Side-chain replacements in a minibinder against TusA

The target was the bacterial sulfurtransferase TusA.

Target sequence: MKDLDIMPDQTLDLRGLKCPLPVLKARRAIKAMDKGEQLEVLADDPAAVLDFAHFCEVDQHELEESSSDDTGDGPPTLRFLIRV

Starting binder sequence: SARQLLAEEIVTLKFFLRFWRRLLSEALARPRTSGNRRDIAIYWQNIRNIERMLRETQARYAQ

Co-folded model of the target and the binder:
């Protein structure tokens, strides 16, 4: 298994944080990134779905993936892949 | 600078507060189904969280 060809430039695990913290931390990380780089975010606050969609639209980042993994008893793990 | 980062956070928090307030206003205009009531509760909680963080960030900026 080789994941080295497709890896995000940064990954932020922001599970456990509630609105608006995930977007604030992602925005701060993006300010230190170059255009065209890719940020992966993990979150579990349902508000993150709307927050990241809105953030990427306004700040002109591409939201390349928005998915949910609901395999446990806790809140689903949400995954966002953002092209800066 | 740290002061510049706080100012940018304040702008971002105000932006998201306006967004969630708009969503709440729209939800309040819709019929009170169980789904709508759940949305209203969620939006209200998000607004309270953002308002708290905005007050805290503004206080730090004023220092």
């Amino acid at each position: 298994m080789k994941d080295l060809d497709i890896m995000p430039d940064q990954t932020l695990d922001l599970r456990g944080l509630k609105c608006p913290l995930p977007v604030l931390k992602a925005r701060r990380a993006i300010k230190a990134m170059d255009k065209g780089e890719q940020l992966e975010v993990l979150a579990d606050d349902p508000a993150a779905v709307l927050d990241f969609a809105h953030f990427c639209e306004v700040d002109q980042h591409e939201l390349e993936e928005s998915s949910s993994d609901d395999t446990g008893d806790g809140p689903p793990t949400l995954r966002f892949l953002i092209r800066v | 600078s740290a002061r510049q980062l706080l100012a940018e956070e304040i702008v971002t928090l105000k932006f998201f507060l306006r967004f969630w307030r708009r969503l709440l206003s729209e939800a309040l205009a819709r019929p009170r189904t169980s789904g709508n009531r759940r949305d209203i509760a969620i939006y209200w909680q998000n607004i309270r969280n953002i308002e708290r963080m905005l007050r805290e960030t503004q206080a730090r900026y004023a220092q």

All structures and outcomes reported here were predicted by computation, and none was measured in an experiment.

Trial 1. The replacement W20V, in the binder's first helix, lowered predicted affinity. Trp20 had rested against Cys19, Ala47, Leu50 and Asp51 of the target and made a hydrogen bond to Asp51. The variant could not be placed reliably on TusA. Valine probably had too little reach to cover this patch, and its side chain cannot donate a hydrogen bond. The starting sequence remained the working design.

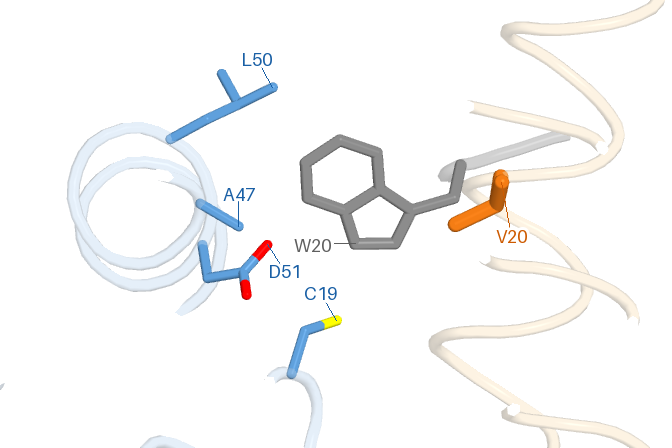
W20V is shown with target residues Cys19, Ala47, Leu50 and Asp51, with the old side chain in gray, the new one in orange and the target residues in blue. Dashes in these pictures mark polar contacts in a single prediction; a bond that most other predictions lack is treated as absent in the text.

Trial 2. G35A, in the second helix, left predicted affinity essentially unchanged. Neither glycine nor alanine made lasting contact with the target from this position. Elsewhere, binder residues Glu9 and Met53 gained contact with the target's Leu24, to no evident benefit. The replacement was not kept.

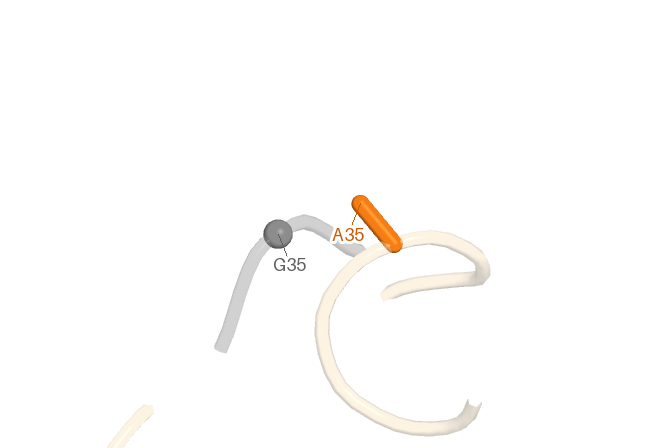
G35A is shown with no target residue near enough to be drawn.

Trial 3. With F16W in the first helix, predicted affinity decreased. Phe16 had sat among the target's Val23, Asp51, His54 and Phe55, whereas the variant gave no dependable model of the complex. The larger indole ring may have been too bulky for that space. Phe16 was retained.

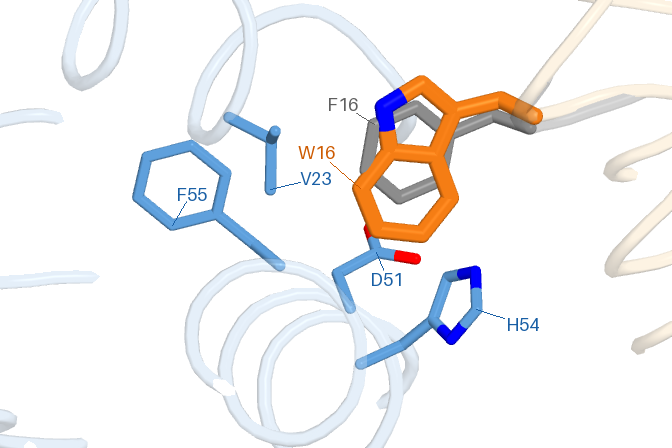
F16W is shown with target residues Val23, Asp51, His54 and Phe55.

Trial 4. Combining E9G and F16Y in the first helix gave lower predicted affinity. Glu9 had only grazed the target's Arg28, while Phe16 had occupied the site between Val23 and Phe55. The variant's binding position was uncertain. Glycine may have destabilized the helix, or the tyrosine hydroxyl may have crowded the site, but the effects could not be separated. Both replacements were dropped.

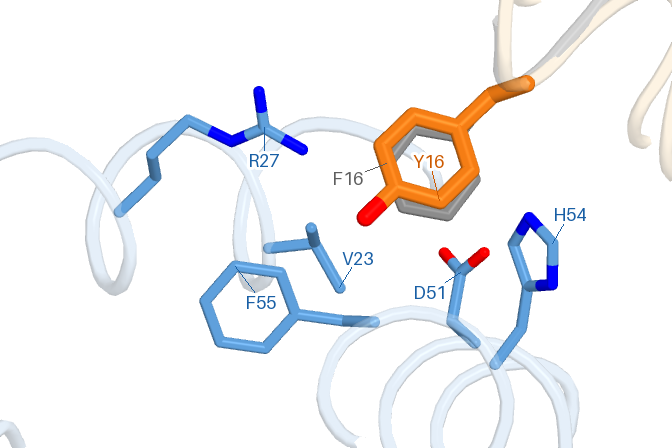
F16Y is shown among target residues Val23, Arg27, Asp51, His54 and Phe55.

Trial 5. E9L, made alone, decreased predicted affinity. No reliable complex was obtained, and the faint contact between Glu9 and the target's Arg28 hardly explained the loss. One possibility was that a negative charge suited this basic stretch of TusA even without close contact. Glu9 stayed.

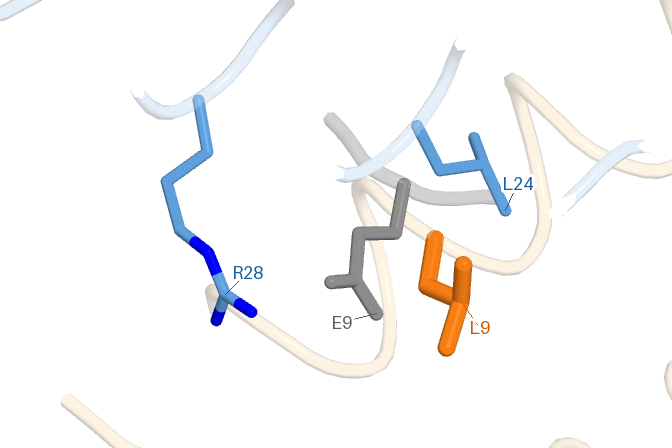
E9L is shown beside target residues Leu24 and Arg28.

Trial 6. When E8R and F15Y were made together in the first helix, predicted affinity was lower. Glu8 had formed a salt bridge with the target's Lys31, and Phe15 had lain against its His54 and Val58. The new contacts could not be assigned with confidence. Repulsion between arginine and Lys31 was a plausible cause, although the tyrosine may also have contributed. Neither replacement was kept.

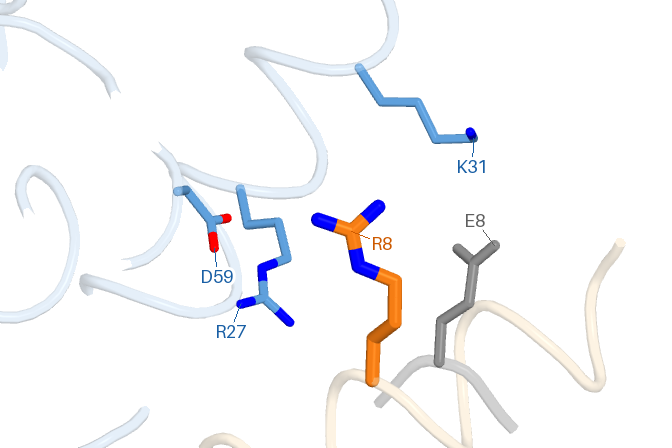
E8R is shown with target residues Arg27, Lys31 and Asp59.

Trial 7. N49L, in the second helix, lowered predicted affinity. Asn49 had made a hydrogen bond to the backbone of the target's Cys19, and the variant had no well-defined position on TusA. Leucine is similar in size but lacks the amide, so the loss of that bond may have been responsible. Asn49 was retained.

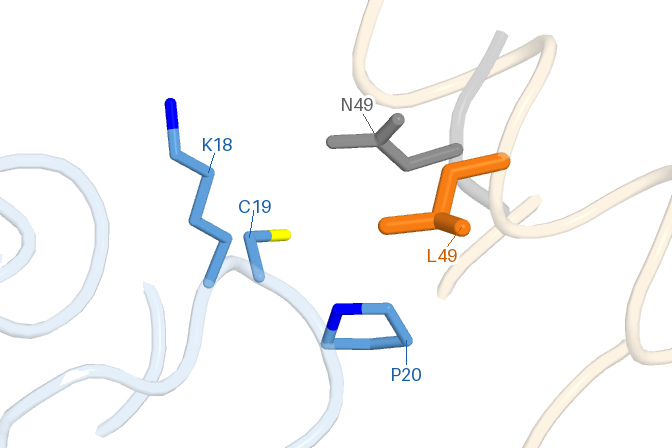
N49L is shown near target residues Lys18, Cys19 and Pro20.

Trial 8. After L13V in the first helix, predicted affinity was about the same. Leu13 had packed against the target's Pro20 and Leu24, whereas the shorter valine merely brushed Pro20. The binder's Asn46 also lost contact with the target's Cys19. This design apparently tolerated looser packing here, but the replacement was not carried forward.

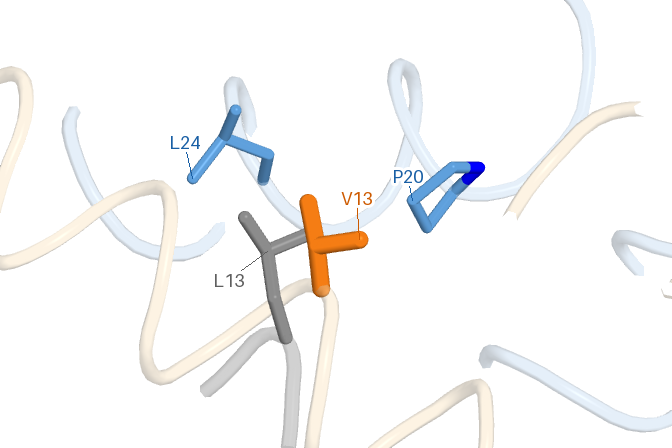
L13V is shown with target residues Pro20 and Leu24.

Trial 9. E8D made no appreciable difference to predicted affinity. Aspartate preserved the salt bridge to the target's Lys31 and also paired with Arg27, while the binder's Met53 gained contact with the target's Leu24. Charge may therefore have mattered more than length at position 8. The working design kept Glu8.

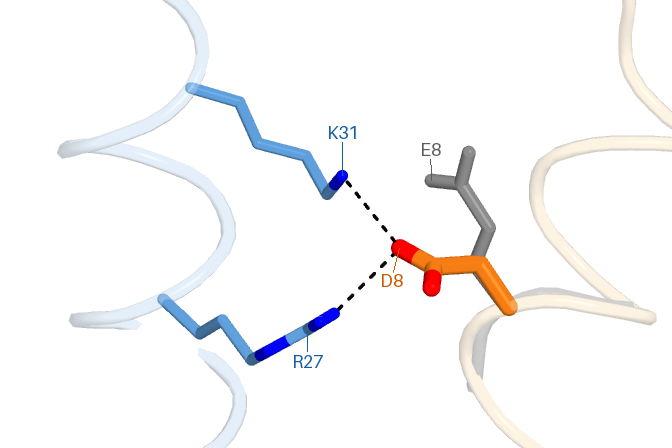
E8D is shown beside target residues Arg27 and Lys31.

Trial 10. With F15S, predicted affinity increased greatly. The phenyl ring's packing against the target's His54 and Val58 gave way to a hydrogen bond between serine and His54. Along the same helix, Leu5 gained contact with the target's Lys31, Glu8 formed a salt bridge with its Arg27, and Glu9 settled against its Leu24. Binder residues Thr12 and Trp20 lost contact with the target's Leu24 and Cys19, respectively. A small polar residue may have let the whole helix seat more favorably. This variant became the working design.

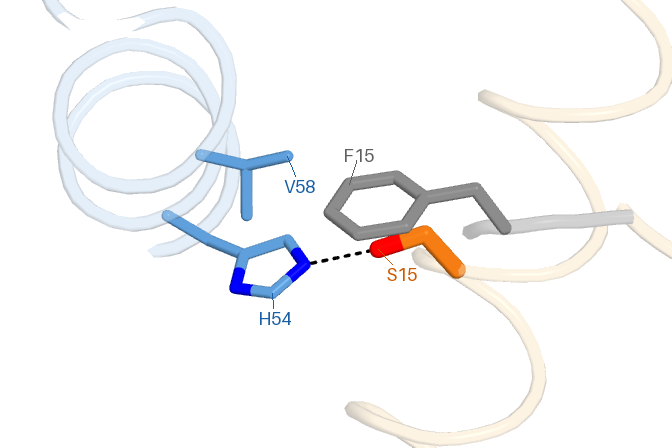
F15S is shown with target residues His54 and Val58.

Trial 11. The pair E9V and L13M gave much lower predicted affinity. In the working design, Glu9 lay against the target's Leu24 and formed a salt bridge with Arg28; valine kept only the packing. Met13 touched the target's Pro20 but, unlike Leu13, missed Leu24. The binder also lost Leu5's contact with Lys31 and Glu8's bridge to Arg27, and its Thr12 shifted its packing from Arg27 to Leu24. A cost for removing the charge would agree with trial 5, though methionine could have shared responsibility. Both replacements were discarded.

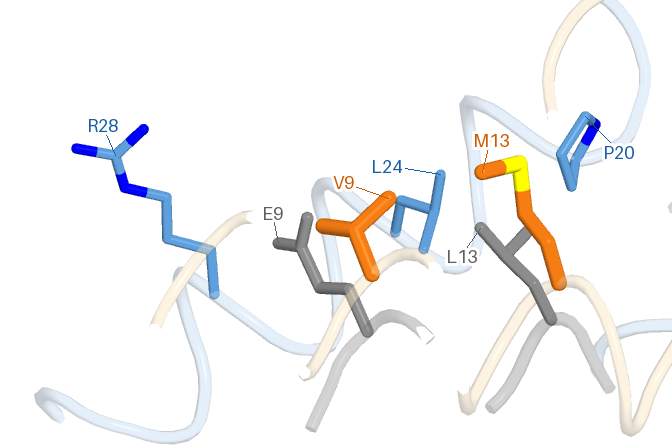
E9V and L13M are shown with target residues Pro20, Leu24 and Arg28.

Trial 12. M53T, in the second helix, increased predicted affinity. Met53 had contacted Pro20 and Leu21 of the target, whereas threonine reached only Pro20, and the binder's Asn46 lost contact with the target's Cys19. These contact changes did not explain the gain. Thr53 joined Ser15 in the working design.

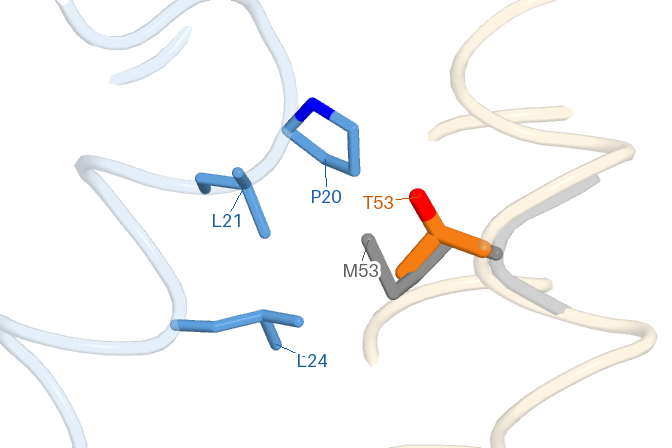
M53T is shown near target residues Pro20, Leu21 and Leu24.

Trial 13. For E8L, predicted affinity was lower than that of the working design. Leucine rested against the target's Arg27 but could not reproduce glutamate's salt bridges to Arg27 and Lys31, and the binder's Leu5 lost contact with Lys31. Nonpolar packing seemed a poor substitute for charge pairing at this site. Glu8 was retained.

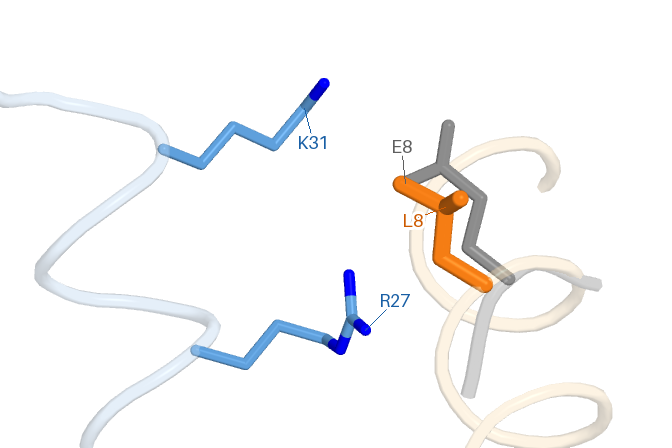
E8L is shown with target residues Arg27 and Lys31.

Trial 14. Together, E8Q and W20H decreased predicted affinity. Gln8 made hydrogen bonds to the target's Arg27 and Lys31 in place of salt bridges. His20 kept the hydrogen bond to the target's Asp51 but lost tryptophan's packing against Ala47, Leu50 and Asp51, while the binder's Asn46 regained contact with Cys19. Hydrogen bonding apparently did not make up for the lost charge, the smaller ring, or both. The working design was unchanged.

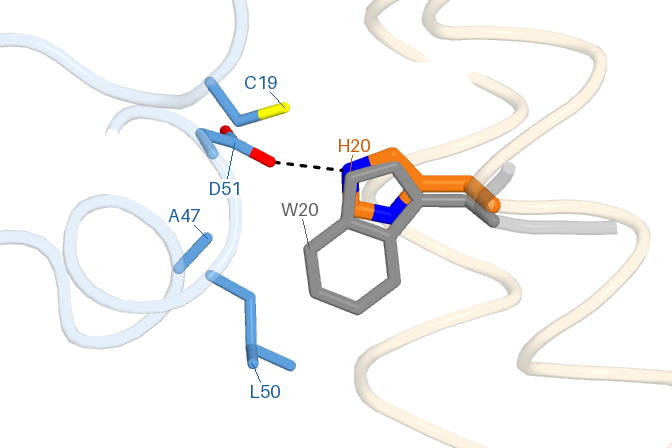
W20H is shown among target residues Cys19, Ala47, Leu50 and Asp51.

Trial 15. With F16M in the first helix and I42A in the second, predicted affinity was higher. Met16 kept phenylalanine's contacts with the target's Val23 and Asp51, gave up His54 and Phe55, and reached Pro20. Position 42 had no persistent contact with the target before or after. Flexible methionine may have fitted better than a rigid ring, but an indirect effect of Ala42 could not be excluded. Both entered the working design.

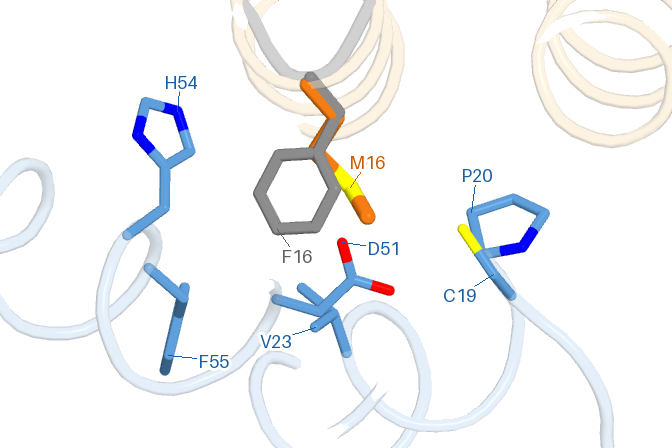
F16M is shown with target residues Cys19, Pro20, Val23, Asp51, His54 and Phe55.

Trial 16. L5G and S15D, both in the first helix, left predicted affinity roughly level. Gly5 only skimmed the target's Lys31, against which leucine had packed, and Asp15 maintained serine's hydrogen bond to the target's His54. The binder's Met16 lost contact with Asp51. Each replacement may have been tolerated, or their effects may have offset one another. Neither was adopted.

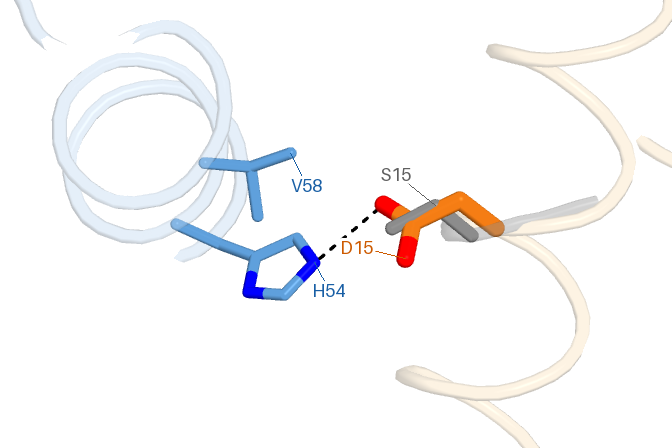
S15D is shown beside target residues His54 and Val58.

The best design overall was that of trial 15, which carried F15S, F16M, I42A and M53T. Its predicted affinity was much higher than that of the starting design, and its interface was modelled with confidence.

Final binder sequence: SARQLLAEEIVTLKSMLRFWRRLLSEALARPRTSGNRRDIAAYWQNIRNIERTLRETQARYAQ

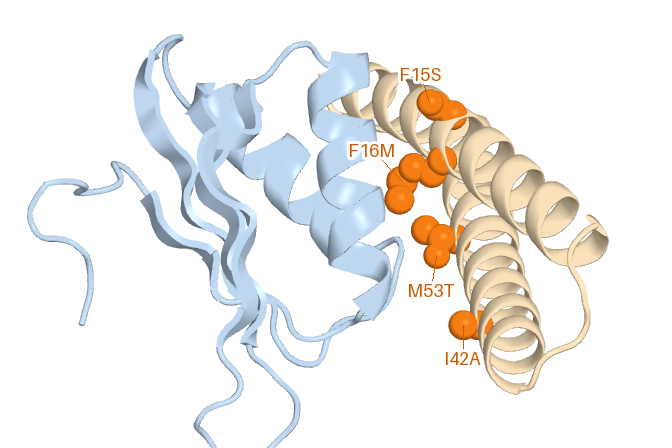
The final complex is shown with TusA in pale blue, the binder in pale orange and the side chains that differ from the start as orange spheres.

The predictions favored a binder whose first helix carried most of the interface. They preferred acidic residues at binder positions 8 and 9, facing the target's Arg27, Arg28 and Lys31, with Leu5 and Thr12 adding contacts to the same basic patch. Position 15 was best served by a small polar side chain able to hydrogen-bond to the target's His54. At position 20 they favored tryptophan, which both covered the target's Ala47 and Leu50 and bonded to its Asp51.

Binder residues Leu13, Met16 and Phe19 supplied nonpolar packing, although methionine's advantage was seen only alongside I42A. From the second helix, Ile50 and Thr53 covered the target loop around Pro20. Asparagine was preferred to leucine at binder position 49 in the starting design, though its hydrogen bond was not among the final contacts. The predictions argued against removing the negative charge at binder position 8 or 9, placing an aromatic ring at 15, exceeding the size of phenylalanine at 16, or shrinking Trp20.